Designing a small helical binder against MobC

Holding on to a long helical surface is a problem of mixed chemistry. Methionines, aromatics and branched side chains offer nonpolar surface to cover, but among them sit asparagines, a serine and charged groups that are costly to bury without a partner. That is the situation on MobC, a plasmid mobilization relaxosome protein from Bacillota, and the binder here is a 75-residue miniprotein. All structures and changes in binding below come from computation, with nothing measured in the lab.

Target sequence, possibly a single domain: MTNRERNIQINFRVNEQERDLIYKKMHESDVKNLGAYLRKMAIDGQIFKLDNSPLREMNTNMSRFSSNLNQIAKRVNSTDTIYTEDIQEMKEMMVKIWQSQKYILSKLP

Starting binder: SSIIEFIRELAKEFFDFVKEDEEFMFVSILSILKNLIKNNVPEEERKKIVEEFEELFVEKGGFDPEIFREVFKDL

Predicted complex (target, then binder):
């Protein structure tokens, strides 16, 4: 009989996205054994109360940007015309949103 | 049509602004383009414009084809 040092099971469930992220993180760390990775992270890792406000702000900014683009698209679709003002408005929004997003990204670890 | 040209112009501007190593921004702009196509482009014209975007972002831009495919799979 094989003498096993690890004879206790811990079970938990993940969904497909969680599984893929765990394996991605494991491979980025150059770790090939899932059990070893999970033990290392659980034992030596730290639980941080991370401030997610930058990520929420990024999502809010993109949602507002998407809504404004859809309003322009509705005008273009209903008139079958692209006005110079619509293109200029689009470009001005893009400059502002990109500057904001890059600033927010710089605040992420 | 004019709506398709608007979406093409937008995609070109997104291509100029986003870098291939900015996955969040890439997913975000692809999601915007997908929703604009879904809301404004007749179903029979969607394949052509999506192929144009794949050529732009993946073939020319070197962006991750798996991300592109995942965003557009339900269109």
């Amino acid at each position: 009989m094989t003498n096993r040092e690890r004879n206790i099971q811990i079970n938990f469930r993940v969904n497909e996205q969680e599984r893929d992220l765990i394996y991605k993180k494991m491979h980025e760390s150059d770790v090939k054994n899932l059990g070893a990775y999970l033990r290392k992270m659980a034992i030596d890792g730290q639980i941080f109360k991370l401030d997610n406000s930058p990520l929420r702000e990024m999502n809010t900014n993109m949602s507002r940007f998407s809504s404004n683009l859809n309003q322009i698209a509705k005008r273009v679709n209903s008139t079958d015309t692209i006005y110079t003002e619509d293109i200029q408005e689009m470009k001005e929004m893009m400059v502002k949103i990109w500057q904001s997003q890059k600033y927010i990204l710089s605040k992420l670890p | 049509s004019s709506i398709i040209e608007f979406i093409r112009e937008l995609a070109k501007e997104f291509f100029d602004f986003v870098k291939e190593d900015e996955e969040f921004m890439f997913v975000s702009i692809l999601s915007i383009l997908k929703n604009l196509i879904k809301n404004n482009v007749p179903e029979e014209e969607r394949k052509k414009i999506v192929e144009e975007f794949e050529e732009l972002f993946v073939e020319k831009g070197g962006f991750d084809p798996e991300i592109f495919r995942e965003v557009f799979k339900d269109l």

The binder uses its first two helices. Helix 1 runs from the target's D80 loop toward target W98, and helix 2 returns past target M58, F65 and N70. Mutations are always in the binder, and each round builds on the best design so far.

Round 1 is F24->L/N40->D. Both are in helix 2, where F24 rests on target M58 and N40 grazes target N70, A73 and N77. With these installed, the binder is predicted to be far inferior. No reliable pose emerges, so the loss of the ring and the added charge cannot be told apart. The starting design stays.

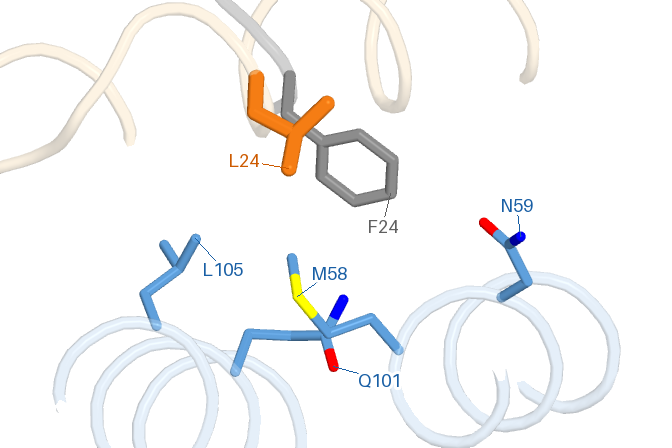
F24->L on the earlier pose near target M58 and Q101, with the old side chain gray, the new one orange and target residues blue. Only one of the repeated predictions is pictured each time, with dashes for its possible hydrogen bonds; some don't hold up in repeat predictions, and the text doesn't count them.

Round 2 tries F14->W/L36->V. F14, in helix 1, lies against target F65, M94 and W98, while L36, in helix 2, meets target N70. The predicted verdict is a loss, and the pair is dropped. W14 retains only target M94, and V36 touches target L69 instead of N70. The larger indole may fit poorly where phenylalanine sat, though neither mutation is tested alone.

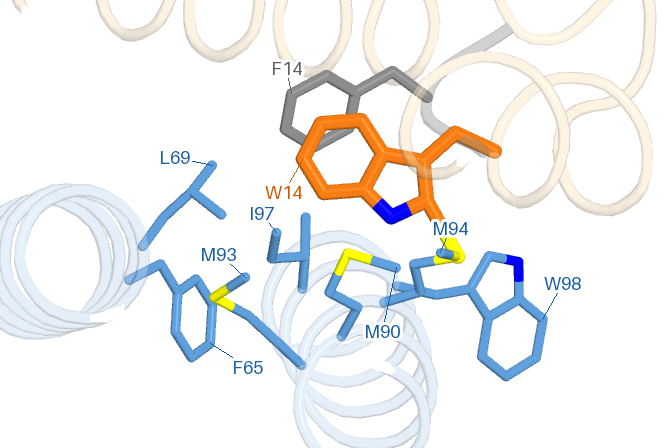
F14->W among target F65, M94 and W98.

Round 3 brings S28->F/N40->Y, both in helix 2. S28 hardly reaches target M62, and N40 only brushes target N70, A73 and N77. If these go ahead, the best design so far is predicted to be outperformed by a wide margin. F28 nestles against target M62, F65, M94 and I97, and Y40 lies on target A73 and N77. Both rings probably cover surface that the small polar residues left unused, and both are carried forward with the credit shared.

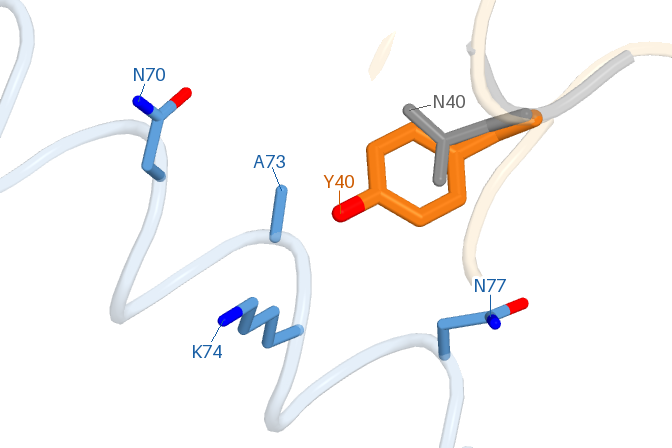
N40->Y beside target N70, A73, K74 and N77, with the old binder laid onto the new pose.

Round 4 makes E22->L in the loop between the helices, where the glutamate hydrogen-bonds to target W98. This binder comes out as a far weaker predicted hit, with no trustworthy pose, and is discarded. Leucine cannot make that bond and may suit an exposed loop poorly, but one contact hardly explains so large a drop.

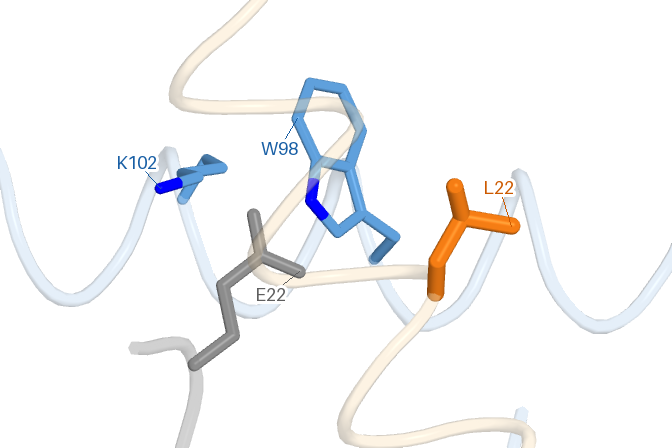
E22->L on the earlier pose, near target W98 and K102.

Round 5 combines E5->G/F24->W. E5, in helix 1, skims target I82, and F24 now contacts target M58, M62 and Q101. The predicted change in binding is a decrease, so neither is kept. W24 adds target I97, but binder F6 loses target V76 and binder L10 loses target I87. Glycine may loosen helix 1, or the bigger ring may shift the whole binder.

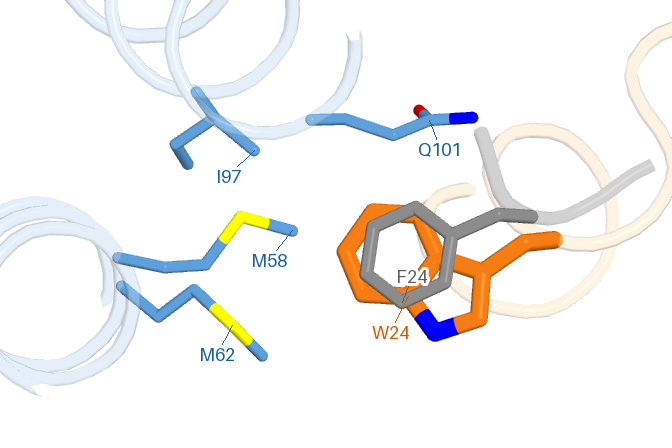
F24->W with target M58, M62, I97 and Q101.

Round 6 is I32->R/Y40->R, along helix 2. I32 leans on target F65, and Y40 on target A73 and N77. With both arginines in place, the model expects a far inferior binder and finds no convincing pose. A long, charged side chain may be hard to accommodate beside target F65, and position 40 gives up its ring close to the like charge of target K74. Both are dropped.

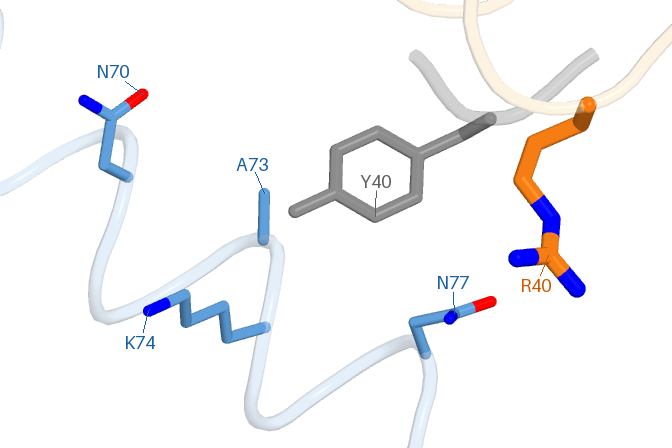
Y40->R on the earlier pose, facing target N70, A73, K74 and N77.

Round 7 tests M25->G/L36->F. M25, early in helix 2, sits against target M94, I97 and W98, and L36 now touches target L69. The computed verdict is a large loss, and the pair is set aside. F36 reaches both target L69 and A73, but G25 is left with a faint touch on target W98. Removing the methionine plausibly opens a cavity and weakens the helix, although the added bulk at 36 could contribute.

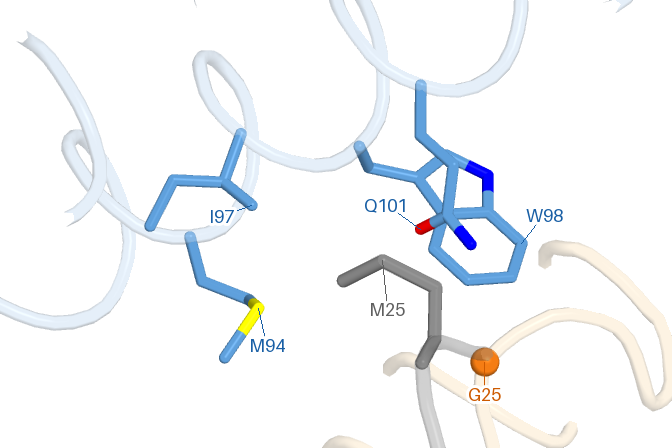
M25->G next to target M94, I97, W98 and Q101.

Round 8 pairs I3->Y/F24->I. I3, near the start of helix 1, fits against target A73, V76 and N77, while F24 covers target M58, M62 and Q101. If these go in, the best design so far is predicted to remain much the better binder. The variant has no dependable pose. Tyrosine may be too large at 3, or isoleucine too short at 24, and neither is retained.

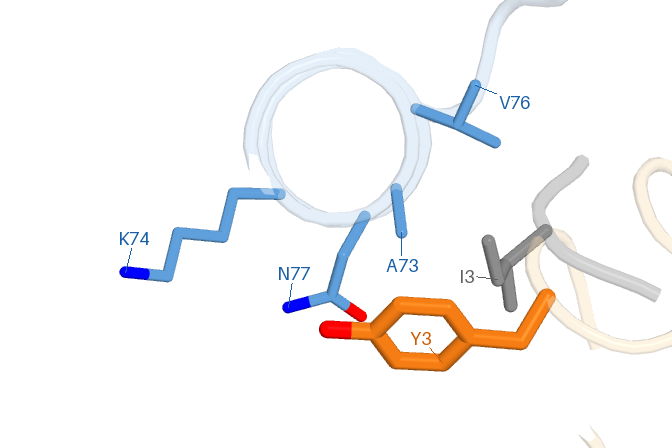
I3->Y with target A73, K74, V76 and N77.

Round 9 makes S2->H/F17->M in helix 1. S2 hydrogen-bonds to both the side chain and the backbone of target D80, and F17 rests on target M94, V95 and W98. The result is a weaker predicted hit, which is not kept. Of those hydrogen bonds, H2 preserves only the one to the target backbone, and M17 trades target W98 for K91. Either the thinner polar anchor or the lost tryptophan contact could be responsible.

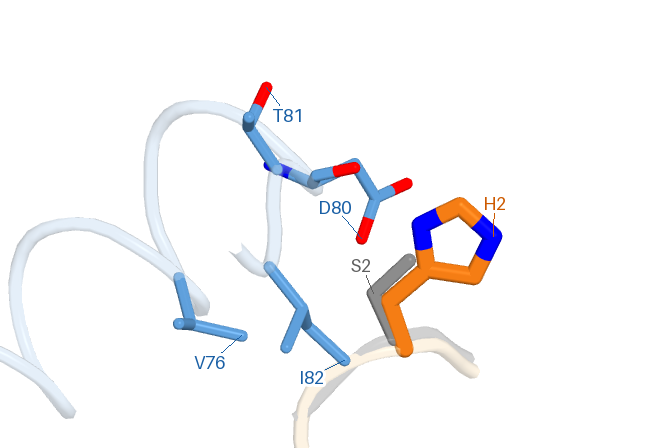
S2->H by target V76, D80, T81 and I82.

Round 10 tries S2->N/Y40->R, replacing the serine bonded to target D80 and the ring lying on target A73 and N77. Predicted binding shows a large decrease, no credible pose is found, and both are dropped. Arginine at 40 has now featured in two steep falls, which makes it suspect, but each time it had a companion that might also be harmful.

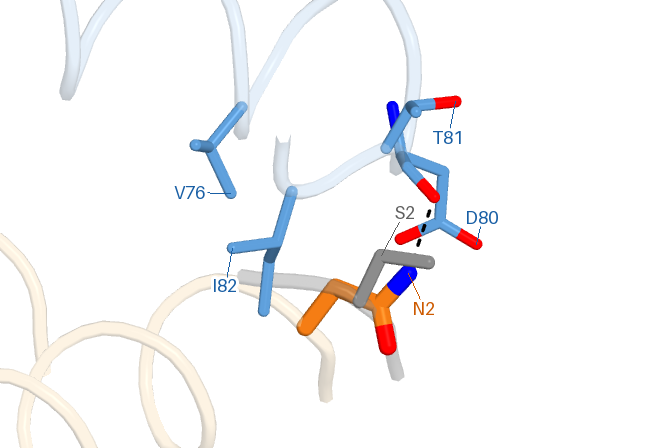
S2->N by target V76, D80, T81 and I82.

Round 11 is F28->W alone, at the ring surrounded by target M62, F65, M94 and I97. With tryptophan installed, the binder is predicted to be roughly equivalent. W28 touches the same residues, with small contact shifts elsewhere. The patch seems to accept either aromatic without rewarding the extra size, so F28 stays.

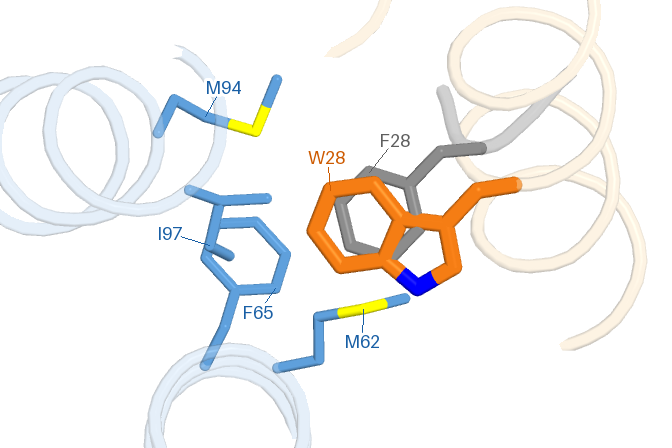
F28->W among target M62, F65, M94 and I97.

Round 12 tests M25->R, where the methionine meets target M94, I97 and W98. The modelled verdict is a large loss, without a reliable pose, and M25 remains. Arginine has the reach, but it presumably pushes a charge into a greasy patch. Together with the glycine variant, this suggests that the position needs a side chain that is both substantial and nonpolar.

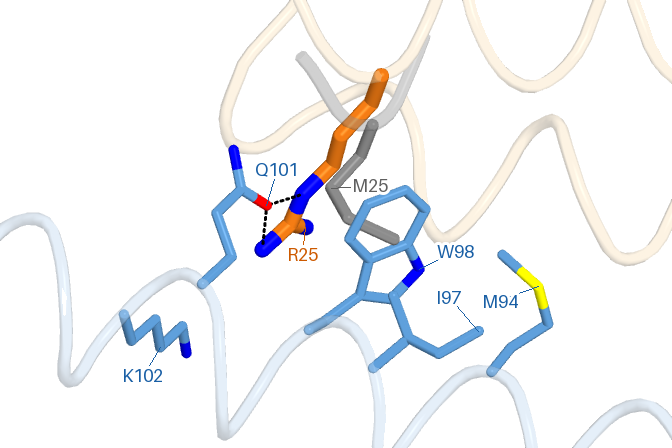
M25->R on the earlier pose, near target M94, I97, W98 and K102.

Round 13 makes I3->N, changing the residue that lies on target A73, V76 and N77. If it goes ahead, the best design so far is expected to bind far better than the variant, whose pose is uncertain. Asparagine is not far from isoleucine in size, so the likely problem is a polar amide against the target's alanine and valine. I3 is kept.

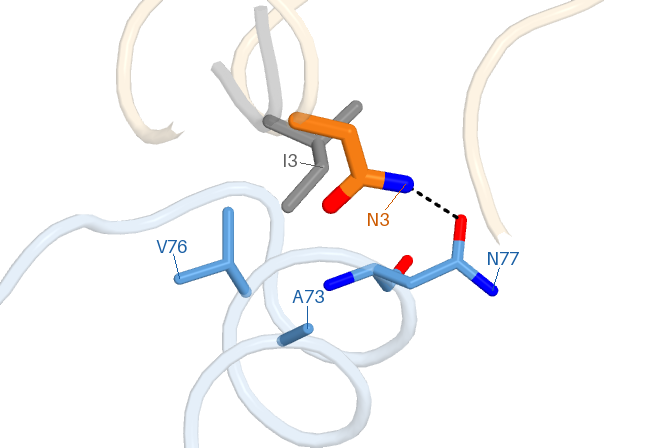
I3->N with target A73, V76 and N77.

Round 14 makes the same swap in helix 2, I32->N, where the isoleucine touches target F65. This binder is a stronger predicted hit and becomes the best design so far. N32 keeps target F65, adds L69 and hydrogen-bonds to target S66, while binder Y40 gains hydrogen bonds to target N70. The amide probably pays its way because it has a polar partner within reach, and it is much more compact than the arginine tried here earlier.

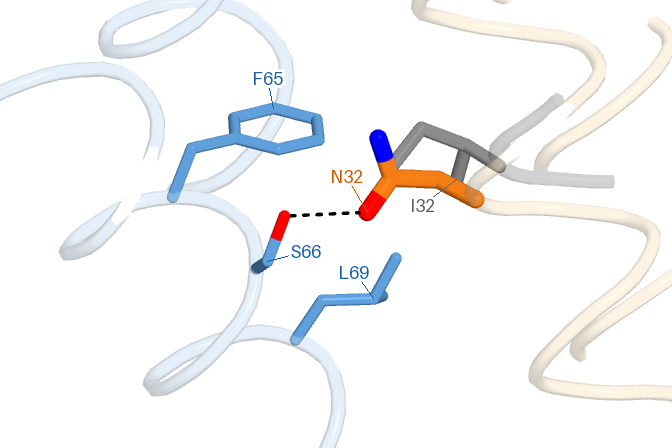
I32->N beside target F65, S66 and L69.

Round 15 combines E22->A/Y40->E. E22 has a hydrogen bond to target W98 and a salt bridge to target K102, while Y40 bonds to target N70 and lies along A73, K74 and N77. The computed change in binding is a decrease. A22 has no lasting contact, and E40 stays against target A73 and K74 but bonds to N77 instead of N70. That exchange apparently cannot make up for the missing ring and loop contacts, so both are dropped.

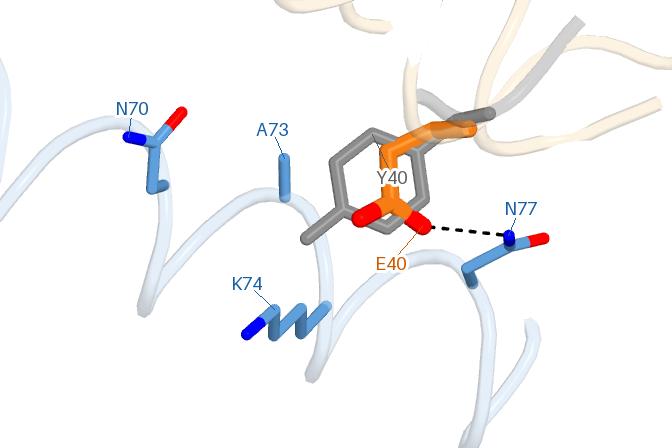
Y40->E with target N70, A73, K74 and N77.

Round 16 is F17->I/L36->V. F17 contacts target M94, V95 and W98, and L36 contacts target L69. With the two installed, the binder is predicted to be superior, and both are carried forward. I17 holds its predecessor's partners and adds target K91, V36 spans target L69 and A73, and binder V18 now reaches target W98. Smaller side chains may let the helices settle closer. The valine was also part of round 2's loss, in a different background, so its own contribution is unclear.

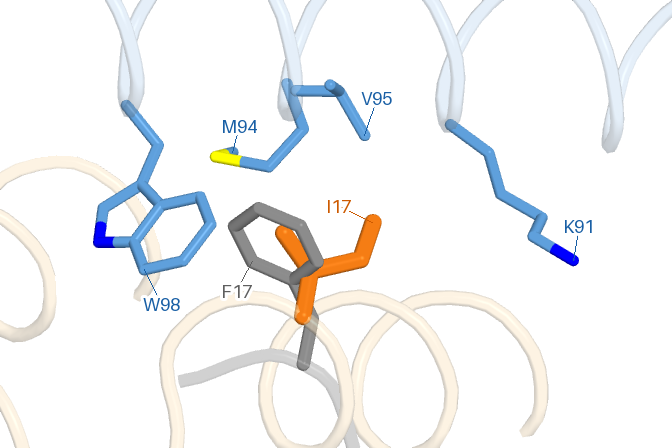
F17->I against target K91, M94, V95 and W98.

Round 17 tries E5->A/L10->E in helix 1, where E5 touches target I82 and L10 sits on target I87 and M90. The predicted verdict is a large loss, with no convincing pose, and the pair is discarded. Burying a carboxylate against those nonpolar residues is the likelier cause, though the alanine is not tested separately.

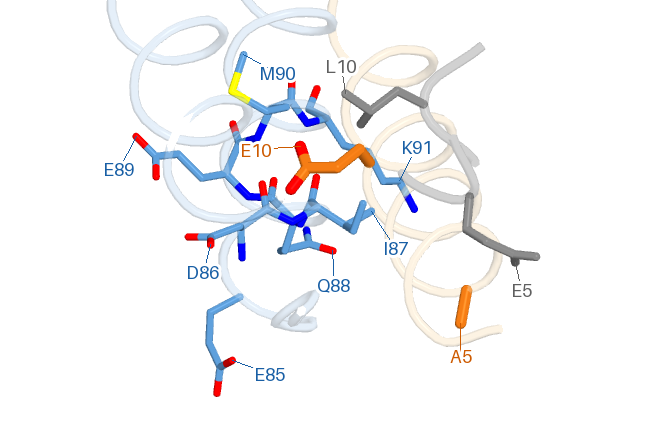
E5->A/L10->E on the earlier pose, near target D86, I87, M90 and K91.

The best design overall comes from round 16 and carries F17->I/S28->F/I32->N/L36->V/N40->Y. It is predicted to bind far better than the start, with a confidently modelled interface.

Final binder: SSIIEFIRELAKEFFDIVKEDEEFMFVFILSNLKNVIKNYVPEEERKKIVEEFEELFVEKGGFDPEIFREVFKDL

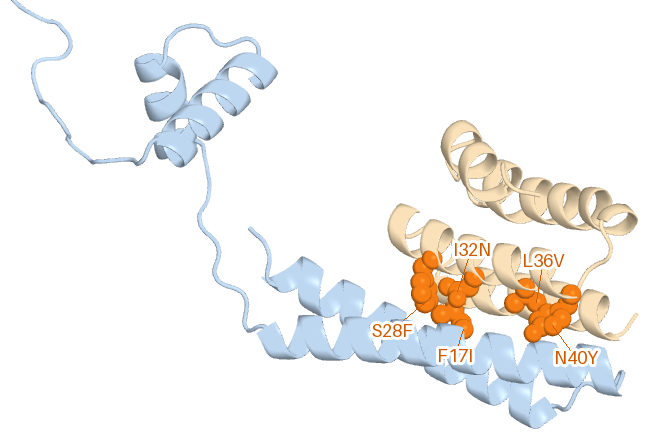
The final complex, with the target pale blue, the binder pale orange and the side chains that differ from the start as orange spheres.

For this target, the predictions favor a nonpolar core with well-placed polar groups around it. In the binder, that means an aromatic at 28, phenylalanine or tryptophan, against target M62, F65, M94 and I97, with methionine at 25 beside target W98 and isoleucine at 3 on target A73 and V76. Binder F6, L10, F14 and F24 extend the core, although F6 was never varied and the others only in pairs. Compact branched residues at 17 and 36 are favored as a combination.

The favored polar contacts run from binder S2 to target D80, from N32 to target S66 and from Y40 to target N70, with only the asparagine tested alone. Glutamate is also worth keeping at 22, though it is not among the final modelled contacts. The predictions argue against charge at 25, an amide at 3 and leucine at 22. Less firmly, since the evidence is paired, they disfavor charge at 10 or 40, arginine at 32, glycine in the helices and extra bulk at 3, 14 or 24.